The site on dihydroneopterin aldolase considered here posed a problem of mixed chemistry. Glutamates and arginines sat close together on its helices and loops, among prolines, aromatic rings and other greasy side chains. A binder had to cover the nonpolar patches while accommodating charges of both signs.

The target sequence: MSLDRIILRGMQFYGFHGVNPEERRLGQPFIVDLEAELDLATAGESDRLQDTVSYTHLYRVVKTVVEGEPRNLLENAASAIARGVFDQHPAVQAVRVRVQKPRPPIRGSVVEAAEVDIYRTRDDWRQFGSTVVTS

The starting antibody Fv: VH: QVQLQQSGPRLVRPSQTLSLTCAISGDSISKRRVEWSWIRQSPSRGLEWLGRTWYTRIWINDYAVSVKSRITVNPDTSRNQFTLQLNSVTPEDTALYYCARTEFSEDSSLDEYWGQGTLVTVSS VL: QSALTQPASVSGSPGQSITISCTGTSSLFRGEYDLTWYQQHPDKAPKVLLYYANKRASGVSSRFSGSKSGNTASLTISGLQAEDQADYHCSSAAGSKGLVFGGGTKLTVL

Predicted structure:
């Protein structure tokens, strides 16, 4: 059936991702939601930190990607976060990553936000690998 | 028409703080999509970007690694100007200092103006 | 060190075309929007000639054009005129690393 989840919601960062010159030069805020799917039954019984996945460590994965090297696409940033979670946290079987760009620079738009929402399982990850595509 | 007017001392002694001012007319310093920069030029080093500040909803700064420990760029919205402070200067900081304004239009076109330049000599 | 390499000098006769190169690393040449060319006459501030590799700034003659291929950008001046004698600088905005300038190229019109 469905797995338990660890959820980090509304993580805010300042980054330089995007293809537009003002995005690369001036940057903008980004909001990230992360849902890590795993079995939490052992940690629920033991009350030991080592039997779960630390949300501090999950936060650092997200921070490293969003505050790191600028990327062209939100899809690429989201995929890099998913890879980081799988690589660093073997217990995690699936992730959902939402990367939001509030007030996107869409000419003539009144859009509140642009968002990419991806879902990846560990099997999906093995099939596609972790290649970063640059444009 | 936007204009940048620089002012500040032309001679600074080693170990002192270099302070330069760039006053803006014809536009607001807190305008969005605008970057305010300091650049210097010397015969030995050419053009060298020092740092920038810009307003999104807060003031953000970004400084060149080579001067990051010594530099501050300060916006002053009440006087519509921004300043450069460079601490602990040496003769290597002798240069012609420029301020610059870079604006990104909504169609992403770029408009950039430079101040007239201020030659600063660091000497005992 | 200069992360953007330009020839120190270039010369040409009136009416000729000349090209000034600017070469950097792949990290400095990720996107076309990173690259700016400046013209600087003696005792004057630099002014933007081309931005985003090939877009002319307002008031710039169509004799000035730019291109970028791999890690090399080129400024081409056609129909060379005496007034084109100046220093030419390239720059790259390398994301969150700020702005990097090339060493500059002195153009002499013979």

All structures and binding effects here were computed rather than measured, and they may be mistaken. H: and L: mark the binder's heavy and light chains, and residues without a prefix belong to the target. Numbering is sequential along each chain and follows no antibody scheme. Each variant was built on the best design so far, the baseline.

The first variant combined H:V34A, L:R30K and L:G95K, and its predicted binding outlook was strongly negative. In the baseline, L:Arg30 in CDR-L1 formed a salt bridge with Glu69, while H:Val34 and L:Gly95 only grazed the target. The variant could not be placed reliably, so the cause stayed unclear, but keeping a positive charge at L:30 was not enough to carry this combination.

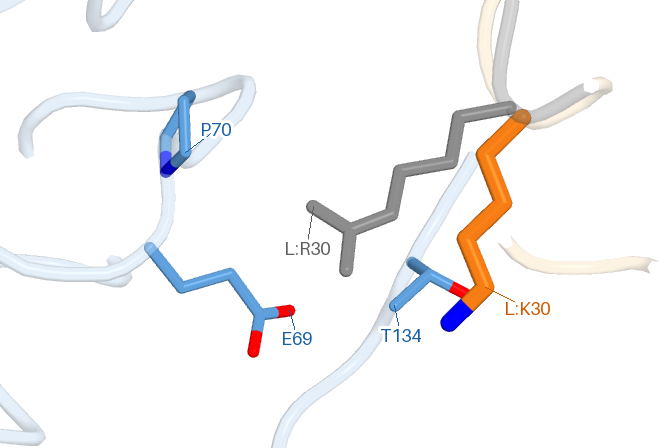
L:R30K laid onto the baseline pose near Glu69, Pro70 and Thr134, with the old side chain gray, the new one orange and target residues blue. Here and below, any dashes link polar atoms that lie close in one sampled model; a bond that most other predictions lack is treated as absent in the text.

All told, the variant with H:S108M, L:Y33W and L:S96I was predicted to bind about as well as the baseline. H:Met108 in CDR-H3 stayed against Pro21 but lost serine's hydrogen bond to Glu22. L:Trp33 traded contact with Asn20 for a hydrogen bond to the Val19 backbone, and L:Ile96 reached Gly68 as well as Phe16. Gains and losses may have cancelled.

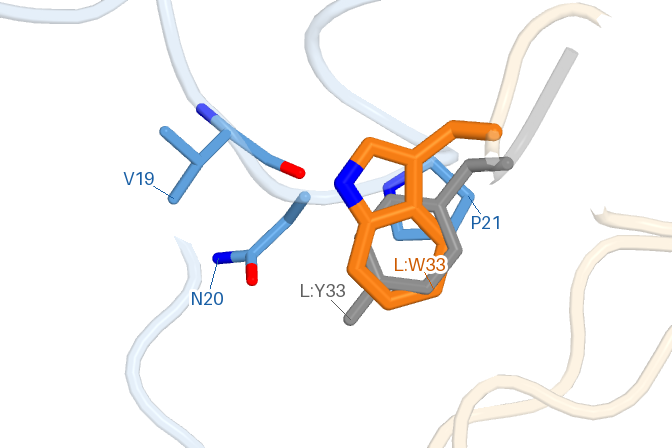
L:Y33W beside Val19, Asn20 and Pro21.

The form carrying H:W54F, H:F104Y and L:F29V gripped the target about as tightly in the model. In CDR-H2, H:Phe54 still lay against Leu26 but gave up Phe16 and the hydrogen bonds to Tyr14 and the Leu26 backbone. H:Tyr104 in CDR-H3 left Pro21 and Glu22 but stayed on Arg25 and Leu26. Arg25 lost its salt bridge with H:Glu35 and gained hydrogen bonds to H:Tyr104 and the L:Tyr33 backbone, perhaps in compensation.

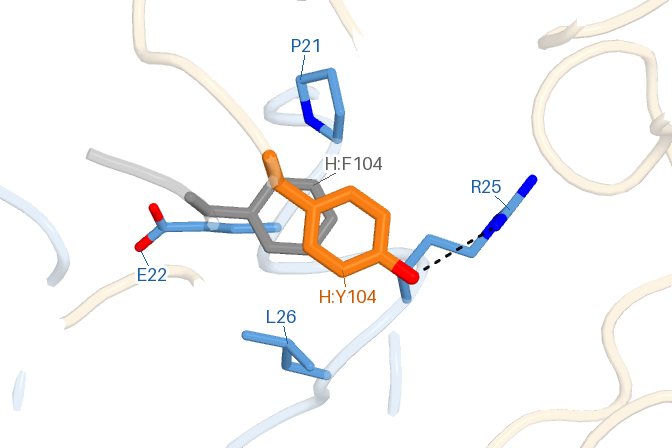
H:F104Y with Pro21, Glu22, Arg25 and Leu26.

For H:F104K, H:D107E and L:R30H, the computed outlook was strongly negative. H:Phe104 had covered Pro21, Glu22, Arg25 and Leu26 along a helix, whereas H:Asp107 had merely brushed Arg107. No dependable pose emerged. Lysine could have been a poor substitute for a ring beside Arg25, and a mostly neutral histidine a poor partner for Glu69.

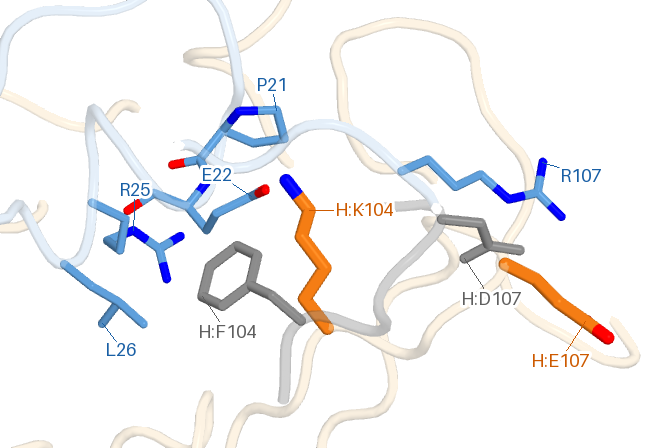
H:F104K and H:D107E laid onto the baseline pose, with Pro21, Glu22, Arg25, Leu26 and Arg107.

Taken together, H:R52D, H:I60F and L:R30H were predicted to bind the target far more weakly. In CDR-H2, H:Arg52 had hydrogen-bonded to the Arg25 backbone despite the nearby like charge, and H:Ile60 had rested on Tyr14. An aspartate near Arg25 looked attractive on paper, but it could not donate that bond. With the pose uncertain and L:Arg30 also gone, no single replacement could be blamed.

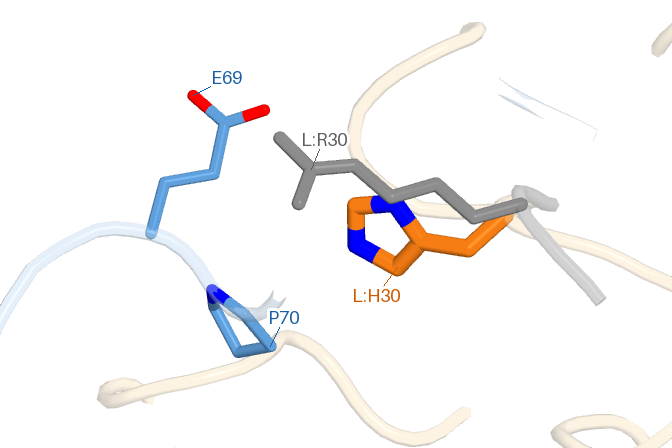
L:R30H overlaid on the baseline pose near Glu69 and Pro70.

The H:W54F, H:R57W and L:D34Y form was expected to hold on about as tightly as the baseline. H:Phe54 again kept only Leu26, and H:Phe104 slipped off Pro21. Meanwhile H:Trp57 settled against Arg103, and L:Tyr34 just reached Arg24. The hydrogen bonds of H:Trp54 again seemed dispensable, at least in this company.

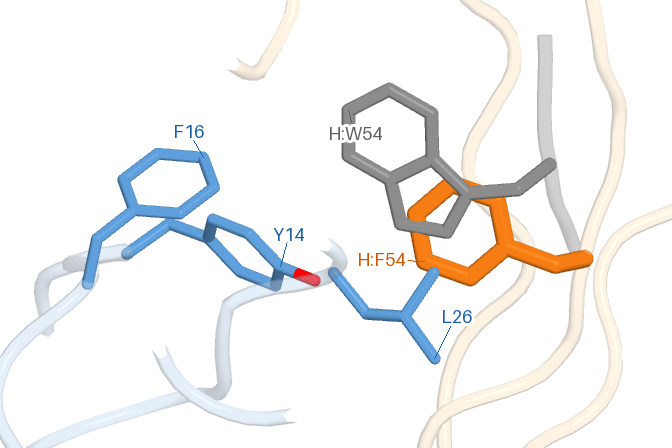
H:W54F with Tyr14, Phe16 and Leu26.

With H:R52Q, H:T102I and H:F104D, the predicted outlook was sharply negative. All three original residues had been at Arg25, though H:Thr102 only lightly, and the model found no convincing placement for the variant. A small, charged aspartate probably could not replace the broad nonpolar face of H:Phe104.

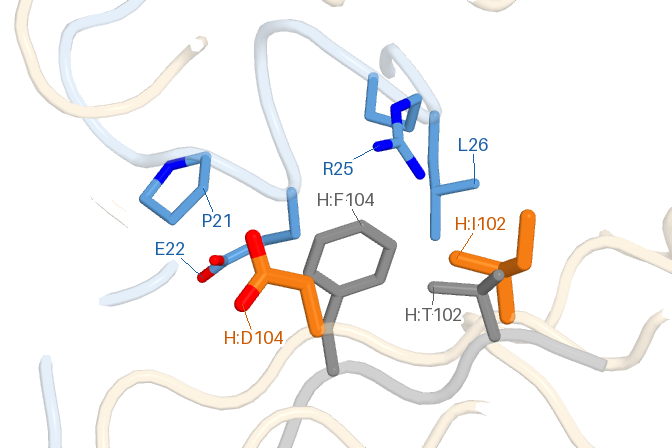
H:F104D and H:T102I laid onto the baseline pose beside Pro21, Glu22, Arg25 and Leu26.

Overall, the H:F104D, L:Y52V and L:L99Y variant was computed to bind more weakly. H:Phe104 and CDR-L2's L:Tyr52 had both leaned on Pro21, and L:Leu99 had skimmed Arg25. Aromatic rings pack well against proline, so removing them plausibly hurt, though there was no trustworthy pose to confirm it.

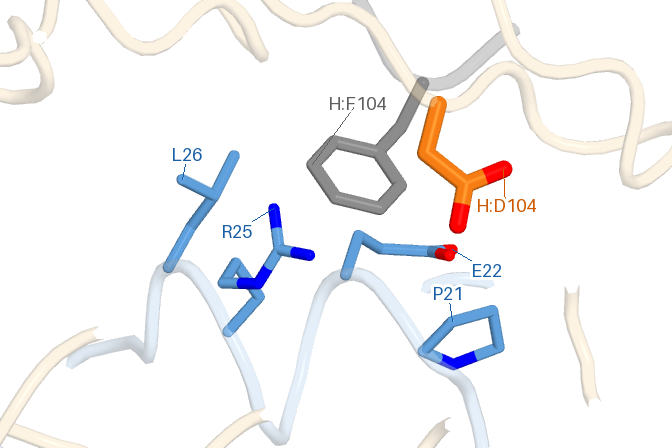
H:F104D overlaid on the baseline pose, with Pro21, Glu22, Arg25 and Leu26.

The form with H:R33H, H:E106W and L:A93E had a looser predicted grip. H:Arg33 in CDR-H1 had made a salt bridge with Glu22, H:Glu106 had grazed Arg107, and L:Ala93 in CDR-L3 had sat against Arg25. The new arrangement was unresolved. Losing the salt bridge or crowding alanine's spot could each have contributed.

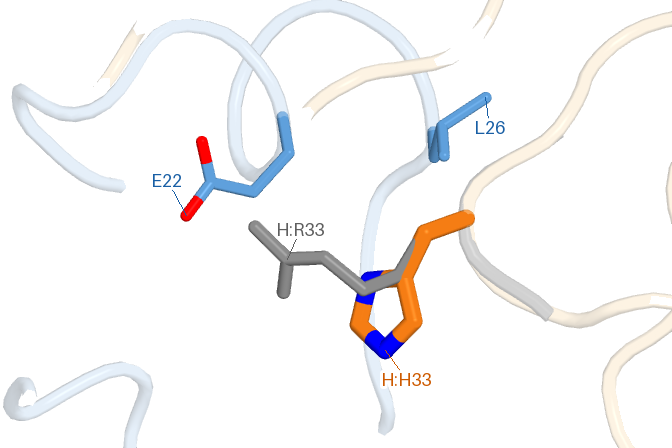
H:R33H laid onto the baseline pose near Glu22 and Leu26.

For H:R33A, H:R52L and H:F104W, the modelled outlook was strongly negative. These replacements removed the arginines that had held Glu22 and the Arg25 backbone, and enlarged the ring on the same helix. Without a credible pose, and with both arginines gone, the result said little about tryptophan itself.

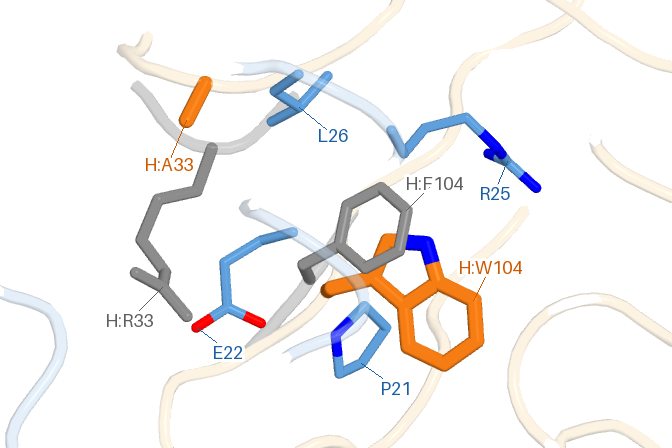
H:F104W and H:R33A overlaid on the baseline pose, with Pro21, Glu22, Arg25 and Leu26.

All told, the H:V34D, H:I60W and L:Y52M variant was predicted to bind more strongly. The replaced residues did not explain why: H:Asp34 and H:Trp60 made no lasting contact, and L:Met52 simply took over tyrosine's place on Pro21. The pose shifted, however. H:Arg52 met Leu26, H:Thr102 hydrogen-bonded to Arg25 and H:Ser108 to Asn20. These gains may have outweighed H:Ser108 and L:Tyr33 leaving Pro21, and H:Trp54 losing its bond to the Leu26 backbone. This variant became the baseline.

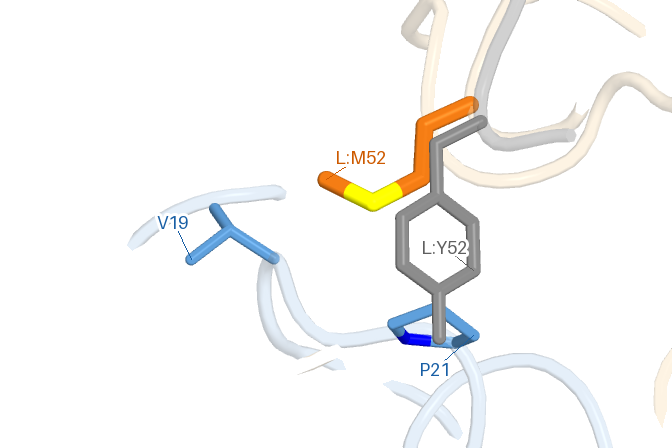
L:Y52M near Val19 and Pro21, with the old binder laid onto the new pose.

The H:W60I, H:S108N and L:G31N form gripped more tightly in the model. H:Asn108 kept the hydrogen bond to Asn20 and also nestled against it. Where glycine had made no stable contact, L:Asn31 lay against Arg24 and hydrogen-bonded to it and to Asn72. An amide can both donate and accept hydrogen bonds, which probably suited these polar spots. The restored H:Ile60 found no regular partner, H:Leu110 picked up Pro21, and L:Ala93 left Arg25. All three replacements were carried forward.

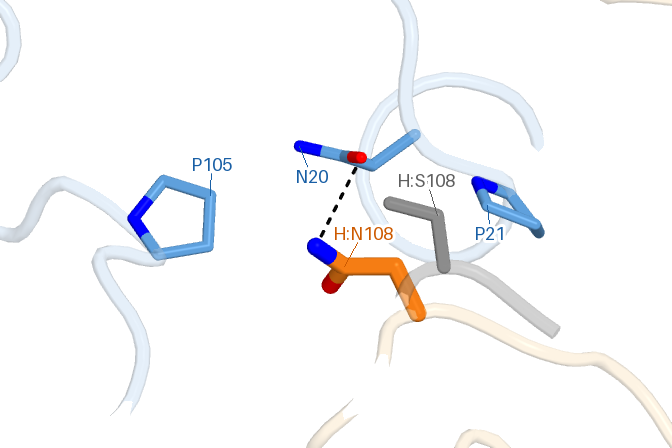
H:S108N with Asn20, Pro21 and Pro105.

With H:N108L, L:S27N and L:T36D, the predicted outlook was negative. H:Leu108 still touched Asn20 but could not hydrogen-bond to it. L:Asn27 gained packing against Glu69, and L:Asp36 formed a salt bridge with Arg25. The lost bond to Asn20, or the cost of stripping water from the new aspartate, may have exceeded those gains. The baseline stood.

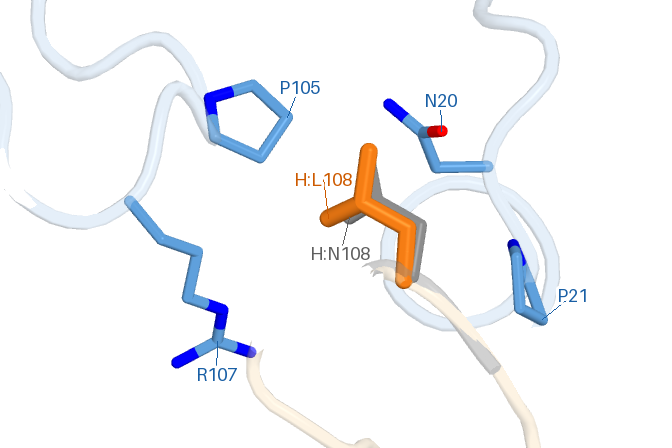
H:N108L with Asn20, Pro21, Pro105 and Arg107.

On balance, the H:W54F, L:M52Y and L:A94L variant was computed to bind more strongly, and it became the baseline. L:Leu94 in CDR-L3 reached Pro70, which alanine had not, and the restored L:Tyr52 lay on Pro21. The pose shifted, with H:Thr56 and H:Ile60 joining H:Phe54 around Tyr14. H:Arg33 met Leu26 as H:Phe54 and H:Glu35 left it, while Arg25 lost its salt bridge to H:Glu35 and its backbone bond to H:Arg52. Since H:W54F had appeared in two neutral variants, the gain may have depended on its companions or the altered pose.

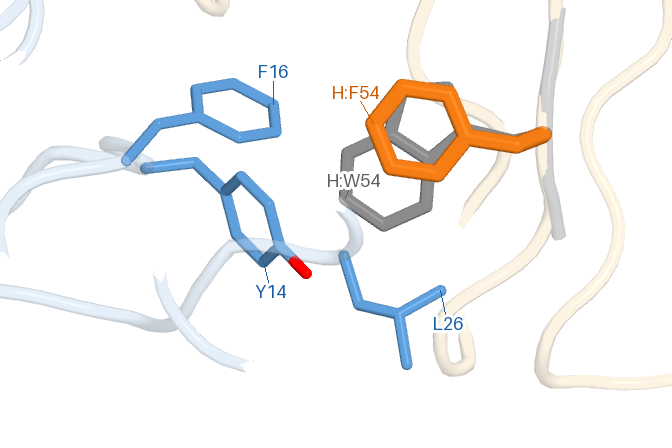
H:W54F near Tyr14, Phe16 and Leu26, with the old binder laid onto the new pose.

The H:I60V, L:S96P and L:L99I form was predicted to grip far less tightly. The shorter H:Val60 lost Tyr14, as did H:Phe54 and H:Thr56. L:Pro96 rested on Phe16 and Pro70 but lacked serine's hydrogen bond to the Glu67 backbone, and L:Ile99 lost a faint contact with Arg25. H:Arg52 regained the Arg25 backbone and H:Phe54 found Leu26, apparently too little to make up for those losses. These replacements were dropped.

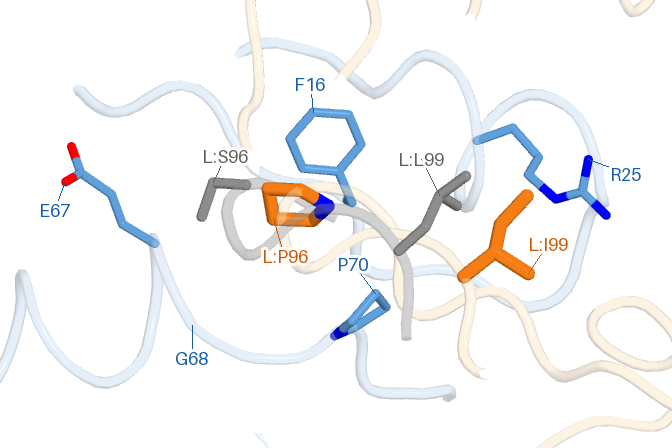
L:S96P and L:L99I with Phe16, Arg25, Glu67, Gly68 and Pro70.

The best design overall carried H:V34D, H:W54F, H:S108N, L:G31N and L:A94L relative to the start. It was predicted to bind far better, with moderate confidence in its modelled interface.

Its sequence: VH: QVQLQQSGPRLVRPSQTLSLTCAISGDSISKRRDEWSWIRQSPSRGLEWLGRTFYTRIWINDYAVSVKSRITVNPDTSRNQFTLQLNSVTPEDTALYYCARTEFSEDNSLDEYWGQGTLVTVSS VL: QSALTQPASVSGSPGQSITISCTGTSSLFRNEYDLTWYQQHPDKAPKVLLYYANKRASGVSSRFSGSKSGNTASLTISGLQAEDQADYHCSSALGSKGLVFGGGTKLTVL

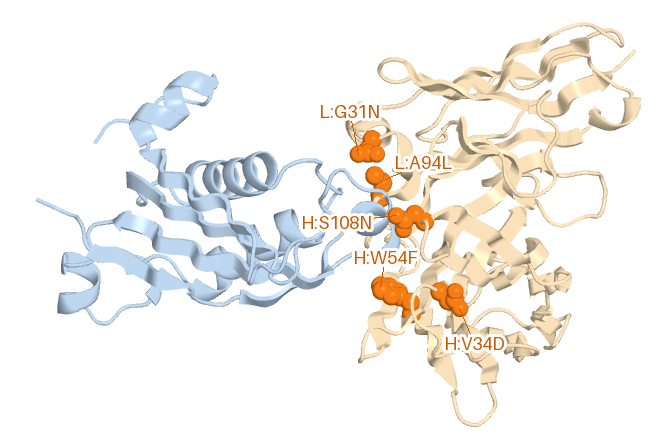
The whole final complex, with the target pale blue, the binder pale orange and side chains that differ from the start as orange spheres.

Because replacements always came in groups, the preferences at each position remained inferences. The predictions favored aromatic cover for the helix from Pro21 to Leu26, with H:Phe104 on Arg25 and Leu26, and L:Tyr33 and L:Tyr52 on Pro21. They favored arginines at H:33 and L:30 to pair with Glu22 and Glu69, while L:Asp34 paired with Arg24. Further packing came from H:Phe54, H:Thr56 and H:Ile60 around Tyr14, H:Arg52 on Phe16 and L:Leu94 on Pro70. Small polar side chains suited the loops: L:Asn31 at Asn72 and the Val19 backbone, L:Ser96 at the backbone of neighboring Glu67, and H:Asn108, which bonded to Asn20 before ending up against Pro21.

The predictions went against combinations that put a charge at H:104, replaced the arginine at H:33, H:52 or L:30, or gave up the Tyr14 packing together with the Glu67 bond. Introducing an acid at a position touching Arg25 never came with a predicted gain. The favored binder kept its central ring and its arginines, and added hydrogen bonds and nonpolar contact around them.